# Redesigning an antibody against a Toprim domain protein

The starting design was an antibody Fv, made of the variable domains of a heavy chain (HC) and a light chain (LC), and it had no reliably predicted position on its target. That target was a Toprim domain-containing protein from Planococcaceae, possibly just one domain of it. Nothing here was tested in a laboratory: every structure and outcome is a computed prediction.

Target sequence: MHAVLVVEGKTDARAVRRVVHSNVAILQTYGTMSEYDIEQLLEPYESEPLFTMFDRDRTGDRLRAQCDALFFEAVHLVPPEPNVEVAETPPDVLRLIVAPYYALRKKDWL

Starting design: VH: EVQLVESGGGLVQPGGSLRLSCAASGFDIRFRYMHWVRQAPGKGLEWVASINPVYGKIYYADSVKGRFTISADTSKNTAYLQMNSLRAEDTAVYYCARLKFGFVFEYWGQGTLVTVSS VL: DIQMTQSPSSLSASVGDRVTITCRASQSISDYLAWYQQKPGKAPKLLIYSTSNLHSGVPSRFSGSRSGTDFTLTISSLQPEDFATYYCQQSSGGIATFGQGTKVEIK

A model of the two together, with the target as the first chain:
């Protein structure tokens, strides 16, 4: 069982990699993708727990809406104020965001 | 591979109770809506109820509200439909189903027959 | 609640015929409409999702389209295995609604 965490770009992926279990698949949208492109990205993982972590801004809101159109069961993790960008959110804050979810957190994978 | 296996159907008198089970494999039901869909003999498909165990969201069709209770045991990866105050019109094959991509029923069980008759 | 009105309730056709089935939503559902085929004694099978996308393994004689809230399933040249009952379906959040079905019978 591998959870999937979708982020916008490479720097976001590096930031979240440090705080999630190594078995979590981190996927990148590379900004705004068509619904077809998102469907192709997610198809191999449609039976896995799906999480997103996009920036707390208009682009992030649009990406969350696109994921909801294809997979409304997704869990959206959003940087808490005052943070906006995932890549610039402190690791301790990112760790607190993922901690409630056994499918993501490091210590409960065993 | 995703598999859904219903059980618990049978013959019951009007006013009686029955509990259906849906054992799931190939995914974790905590992160999915599990659905019950029924089909009376010779009739069309009728959605009955759904549950998302993680968020505690539960929905019922008007025809069953107050009489049926959907639940899940995530440790057994199993959903349940408790049917109380059964009526003749509840006679149907009951399917357990799961969505693909959140809006289309890709995965169905084989169905379990519930007959409500004197 | 969204109502799905499917027509006709039944039709008779011959092998090779073009068949159309219509489903009307009581309000906008965008493209989130699926079509299913069901044969007696079997669970429904997904044919088309998101209005016009063929599910894996579905023959290309099946197609779907939309005009506003009216959705159409078309079988371009009916085959013997296509005699079945067809349902449209939409879902919103955790709730789903099916049309009442269209039985396609051999003439």

Residues are numbered sequentially along each chain, not by an antibody scheme. Binder residues carry HC or LC, and those without a prefix belong to the target. Each variant was made from the best design so far, called the parent sequence.

1. Binding with aspartate in place of HC Phe27 and leucine in place of LC Tyr32 was predicted to worsen. The changes removed an aromatic ring each from CDR-H1 and CDR-L1. Neither design could be placed reliably on the target, so contacts could not explain the loss, and the starting design remained the parent sequence.

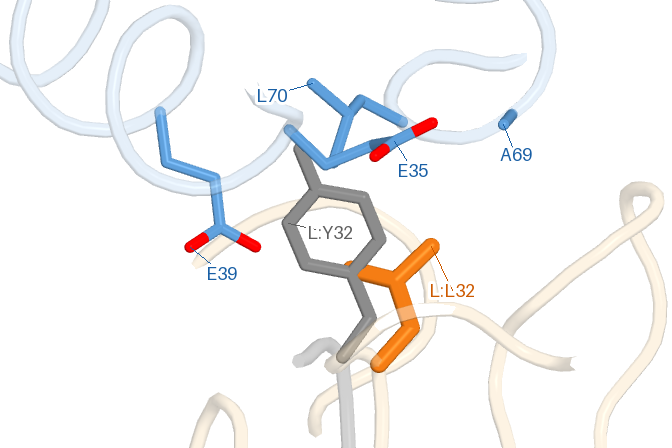
Leucine in place of LC Tyr32 near target Glu35, Glu39, Ala69 and Leu70, with the old binder laid onto the new pose (old side chain gray, new orange, target residues blue). Dashes in these pictures mark polar contacts in a single prediction; some don't hold up in repeat predictions, and the text doesn't count them.

2. Owing to arginine in place of HC Phe103, the modelled complex strengthened. The binder now had a defined position, with this CDR-H3 arginine lying against target Phe72. Arginine's flat, positive end can pair well with an aromatic ring, which may have helped. The change was carried forward.

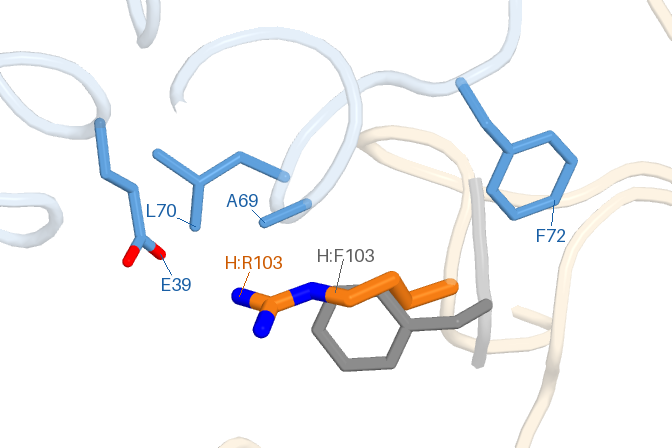
Arginine in place of HC Phe103, with target Glu39, Ala69, Leu70 and Phe72.

3. Threonine in place of HC Leu99, when put into the parent sequence, shifted predicted binding sharply for the worse. The CDR-H3 leucine had rested against target Phe72, whereas the variant had no dependable placement. A shorter, more polar side chain probably could not supply the same hydrophobic packing. Leucine stayed.

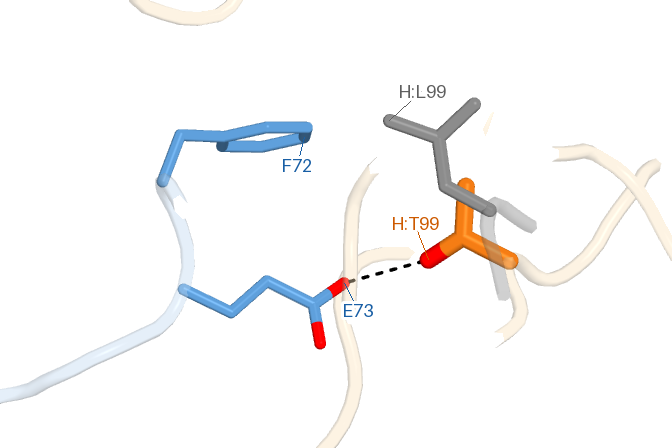
Threonine in place of HC Leu99, with target Phe72 and Glu73.

4. The variant with valine in place of HC Phe101 was set against the parent sequence, and its computed binding was far inferior. The CDR-H3 ring had nestled among target Leu42, Glu43, Glu46 and Phe71. Valine was likely too small to span that patch, and the binder's position became uncertain. The change was dropped.

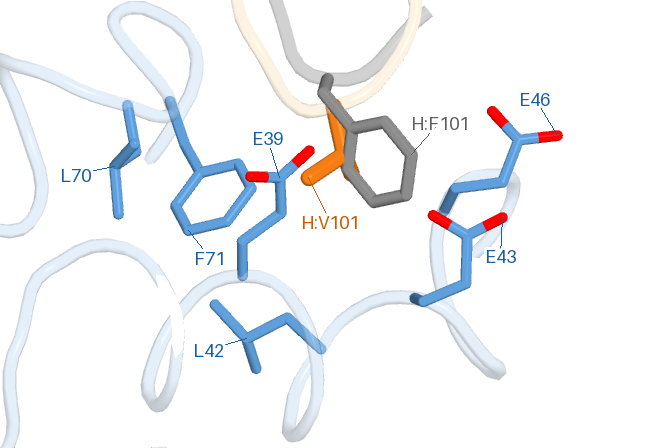
Valine in place of HC Phe101, with target Leu42, Glu43, Glu46 and Phe71.

5. In terms of predicted binding, threonine in place of LC Asn53 left the binder on par with the parent sequence. Neither residue made steady contact with the target from this CDR-L2 position. LC Tyr49 gained a hydrogen bond to target Glu39 without evident benefit, and asparagine was retained.

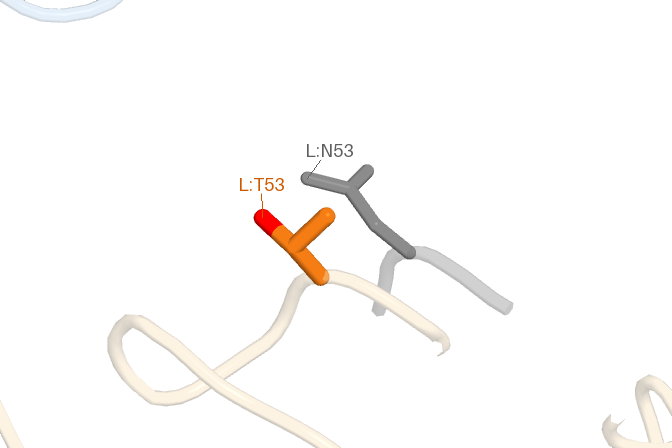
Threonine in place of LC Asn53, with no target residue near enough to draw.

6. The thing to know about lysine in place of HC Leu99 plus tryptophan in place of HC Phe101 is that they greatly weakened the modelled interaction. Packing against target Phe72 and the patch around Phe71 gave way to an unresolved arrangement. Charge at a hydrophobic position, an oversized ring, or both could have been responsible. Neither change was kept.

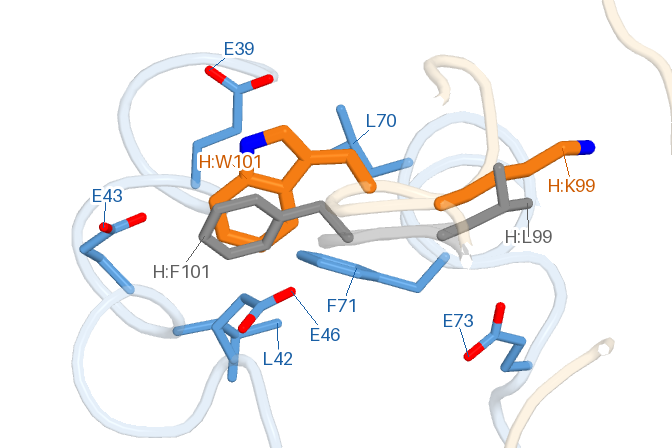
Lysine in place of HC Leu99 and tryptophan in place of HC Phe101, with target Leu42, Glu43, Glu46, Phe71 and Glu73.

7. Predicted binding with asparagine in place of HC Gly102 worsened. This CDR-H3 glycine had only grazed target Leu70, Phe72 and Glu73, yet the variant could not be positioned with confidence. There may have been little room for a side chain, or the loop may have needed glycine's backbone freedom. Glycine stayed.

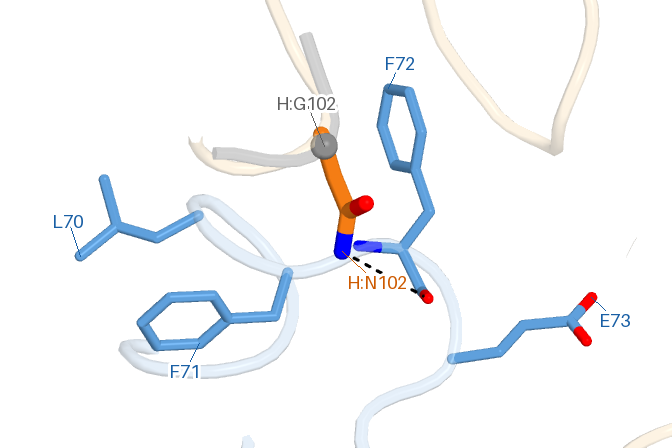
Asparagine in place of HC Gly102, with target Leu70, Phe71, Phe72 and Glu73.

8. With methionine in place of HC Asn52, the computed complex became much stronger. The CDR-H2 asparagine had hardly reached target Glu73, while the longer methionine lay against it, plausibly using glutamate's hydrocarbon stem as a packing surface. Elsewhere, HC Phe27 met target Ser47, HC Val54 met Tyr101, and the HC Phe101 backbone gained a hydrogen bond to Glu46, although HC Tyr55 lost one to the Ala74 backbone. This variant became the parent sequence.

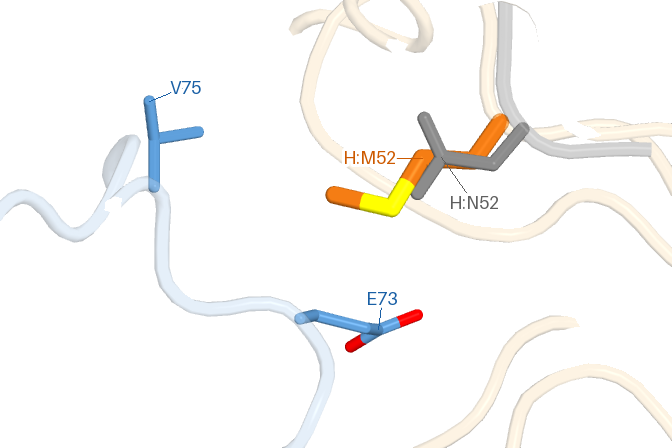
Methionine in place of HC Asn52, with target Glu73 and Val75.

9. Serine in place of HC Leu99 shifted modelled binding very unfavorably. Leucine had still been leaning on target Phe72, and with serine no clear binding position emerged. As with threonine, a small hydroxyl-bearing side chain seemed a poor substitute for hydrophobic bulk. The parent sequence stood.

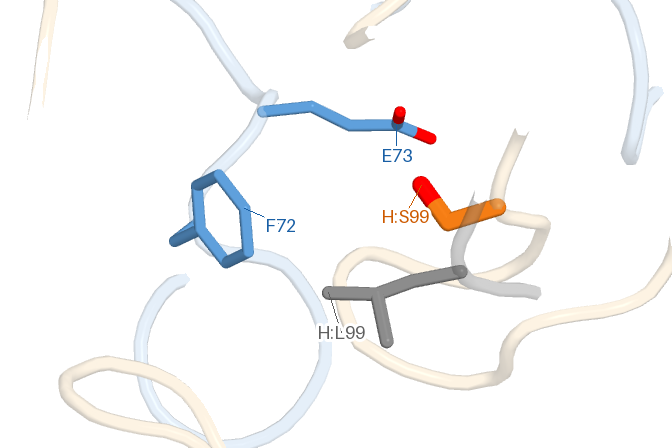
Serine in place of HC Leu99, with target Phe72 and Glu73.

10. The variant with serine in place of HC Asp28 and proline in place of HC Arg30 was compared with the parent sequence, and its predicted binding was inferior. Both original CDR-H1 residues had packed against target Tyr102. Serine preserved only aspartate's hydrogen bond to it, proline scarcely reached it, and HC Phe27 lost contact with Ser47. Thinner packing was a plausible cause, though neither change could be singled out. Both were discarded.

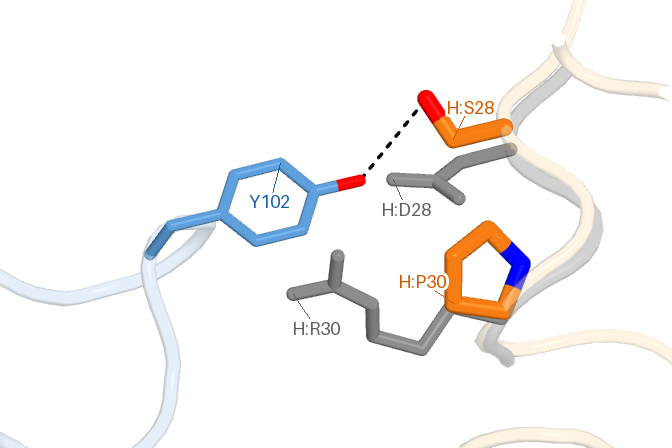
Serine in place of HC Asp28 and proline in place of HC Arg30, with target Tyr102.

11. For expected binding, leucine in place of HC Phe27 made the binder far inferior to the parent sequence. The ring had sat against target Ser47, and without it the binder's placement was doubtful. Since leucine is also hydrophobic, the ring's size or shape probably mattered, perhaps in supporting CDR-H1. Phenylalanine was kept.

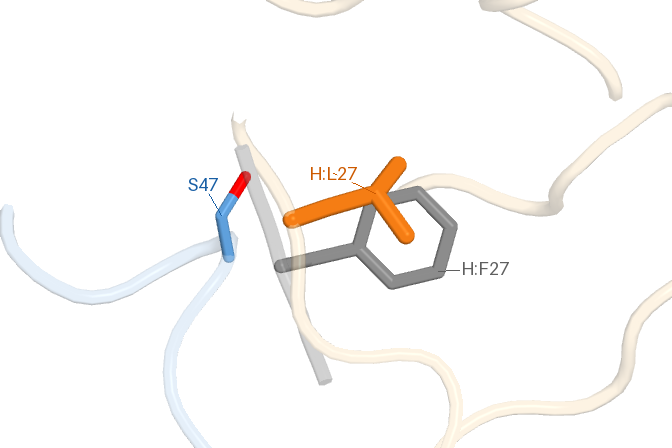
Leucine in place of HC Phe27 beside target Ser47, with the variant laid onto the earlier design's pose.

12. The main point about phenylalanine in place of HC Lys100 together with serine in place of LC Gly94 is that they severely weakened the predicted interaction. In CDR-H3, the ring preserved lysine's packing against target Glu46 but could not replace its salt bridge to Glu43. In CDR-L3, serine merely brushed Phe72, as glycine had. The lost charge pair was the likelier cause, though this variant did not isolate it. Neither change survived.

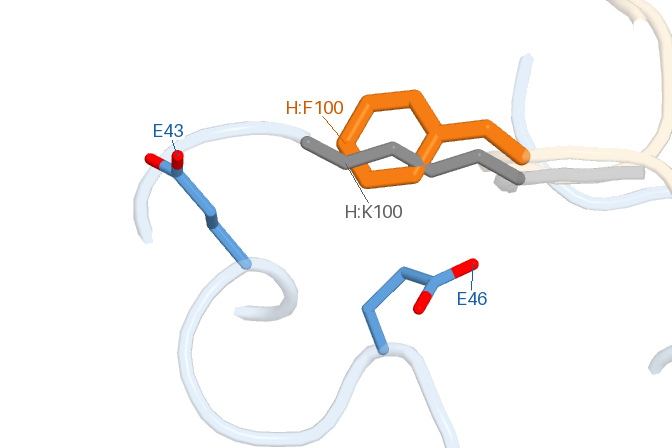
Phenylalanine in place of HC Lys100, with target Glu43 and Glu46.

13. Computed binding with isoleucine in place of HC Val54 and arginine in place of HC Tyr55 improved. In CDR-H2, isoleucine maintained valine's contact with target Tyr101. The tyrosine had rested on Val75, whereas arginine hydrogen-bonded to the backbone of Phe72 and Ala74 and lay along Glu73. HC Phe31 lost its contact with Ala103. Arginine's hydrogen-bond donors probably suited this loop's carbonyls, but the credit belonged to the pair, and both were carried forward.

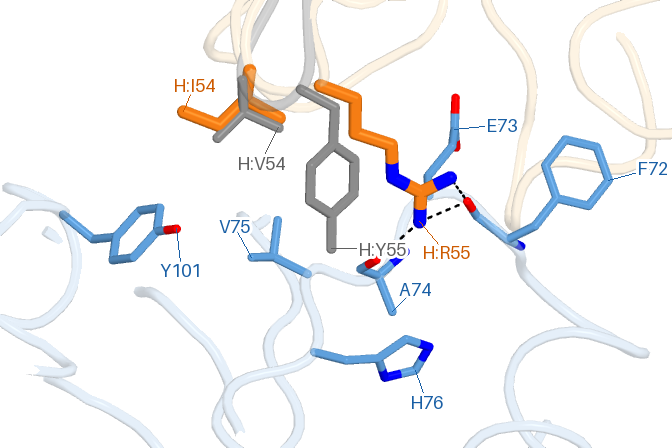
Isoleucine in place of HC Val54 and arginine in place of HC Tyr55, with target Phe72, Glu73, Ala74, Val75 and Tyr101.

14. With arginine in place of LC Tyr49, the modelled complex stayed about as strong as before. This framework position went from a glancing contact with target Glu39 to a salt bridge. The cost of drawing both charges out of water may have offset their attraction. The parent sequence kept tyrosine.

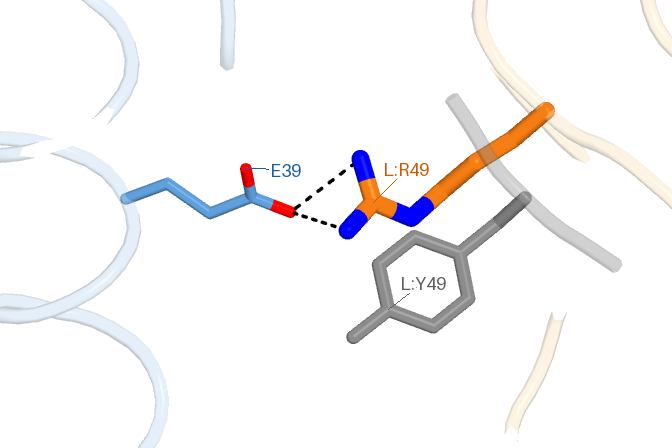
Arginine in place of LC Tyr49, with target Glu39.

15. Proline in place of LC Gly94 left predicted binding roughly where it was. Proline pressed against target Phe72, which glycine had only skimmed, and HC Leu99 gained packing against the same ring. The contacts did not explain why this brought no benefit, and the change was not adopted.

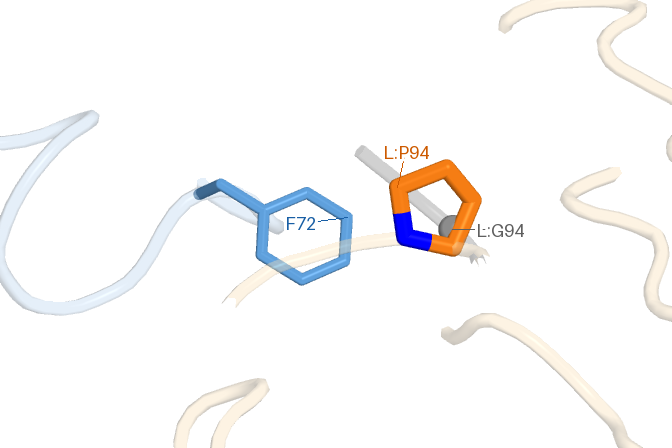
Proline in place of LC Gly94, with target Phe72.

16. The variant with tyrosine in place of HC Lys100 was weighed against the parent sequence, and its computed binding was far inferior. Lysine had paired with target Glu43 and lain against Glu46, while the variant had no trustworthy placement. This single change supported the inference that the acidic patch preferred a positive side chain to a neutral ring. Lysine stayed.

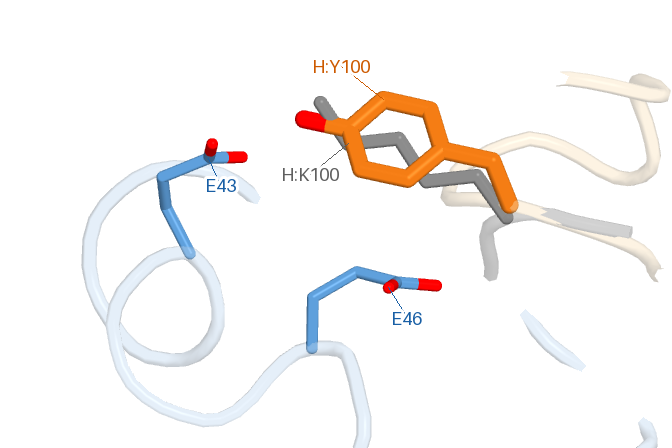
Tyrosine in place of HC Lys100 near target Glu43 and Glu46, with the variant laid onto the earlier design's pose.

17. In terms of modelled binding, threonine in place of HC Leu99 with tyrosine in place of HC Lys100 left the binder far behind the parent sequence. Threonine hydrogen-bonded to target Glu73, which leucine had touched only lightly. Tyrosine kept the contact with Glu46, but the salt bridge to Glu43 disappeared. HC Arg32 also lost its salt bridge to Glu46, and HC Glu106 came close to that like charge. Packing of HC Asp28 against Tyr102 and HC Arg55 against Glu73 was lost too. Each change had already fared badly alone, and the new hydrogen bond apparently could not compensate. Both were dropped.

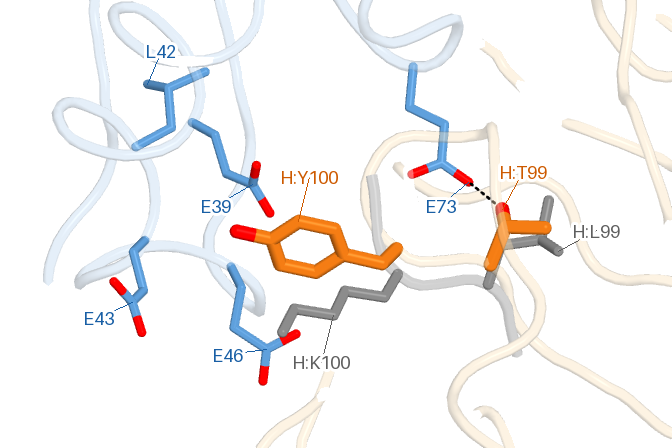
Threonine in place of HC Leu99 and tyrosine in place of HC Lys100, with target Glu43, Glu46 and Glu73.

18. The thing to know about tyrosine in place of HC Arg30 is that it strengthened the predicted interaction. Both side chains packed against target Tyr102 from CDR-H1, but a rigid ring may have matched that aromatic surface better than flexible arginine. HC Phe31 regained its contact with Ala103, while HC Asp28 gave up packing against Tyr102. The change was kept.

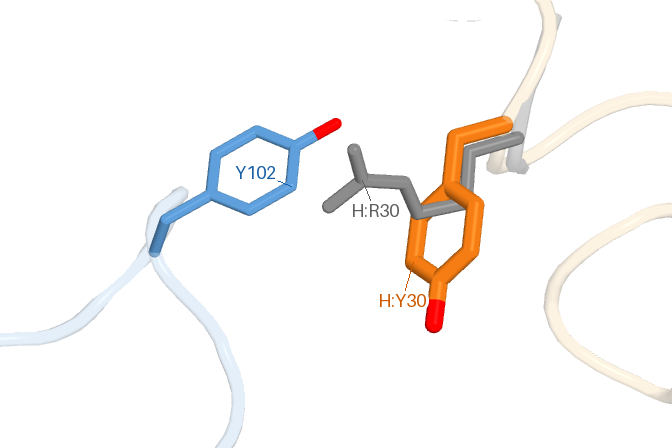
Tyrosine in place of HC Arg30, with target Tyr102.

That last variant was the best overall, with a confidently modelled interface and far better predicted binding than the start. It carried tyrosine in place of HC Arg30, methionine in place of HC Asn52, isoleucine in place of HC Val54, and arginine in place of both HC Tyr55 and HC Phe103.

Final design: VH: EVQLVESGGGLVQPGGSLRLSCAASGFDIYFRYMHWVRQAPGKGLEWVASIMPIRGKIYYADSVKGRFTISADTSKNTAYLQMNSLRAEDTAVYYCARLKFGRVFEYWGQGTLVTVSS VL: DIQMTQSPSSLSASVGDRVTITCRASQSISDYLAWYQQKPGKAPKLLIYSTSNLHSGVPSRFSGSRSGTDFTLTISSLQPEDFATYYCQQSSGGIATFGQGTKVEIK

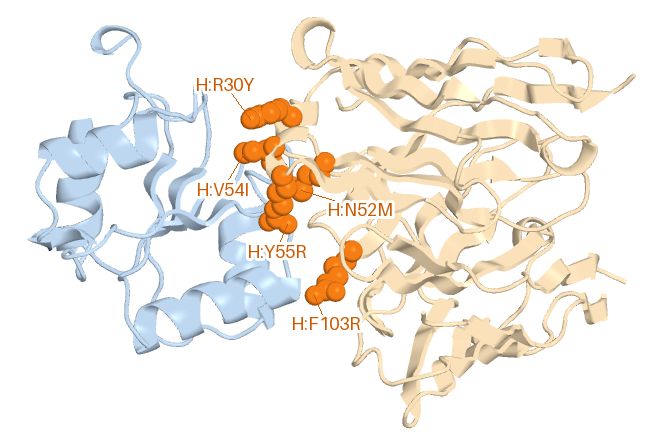
The whole final complex, with the target pale blue, the binder pale orange and side chains that differ from the start as orange spheres.

Against this target, the predictions favored positive side chains facing the glutamates: HC Lys100 at Glu43, HC Arg98 at Glu46, and HC Arg32 at both Glu46 and Glu73. Arginine also served as a hydrogen-bond donor to the target's backbone, with HC Arg55 at Phe72 and Ala74, and HC Arg103 ending up at Ala69. HC Tyr107, LC Tyr32 and LC Tyr49 added hydrogen bonds to Glu46, Glu35 and Glu39, respectively.

They also favored substantial aromatic and hydrophobic packing. HC Phe101 spanned the patch between the Glu43 helix and Phe71, HC Tyr33 covered Phe72 and Glu73, and HC Met52 lay against Glu73. HC Tyr30, HC Phe31 and HC Ile54 met the loop from Tyr101 to Ala103, where HC Asp28 supplied a hydrogen bond.

The predictions disfavored small polar replacements for HC Leu99, neutral rings for HC Lys100, aliphatic side chains for HC Phe27 or HC Phe101, and asparagine for HC Gly102. Extra light-chain contacts brought no clear predicted gain, so the favored binder kept HC Leu99 through HC Gly102 intact and improved the heavy chain's fit around them.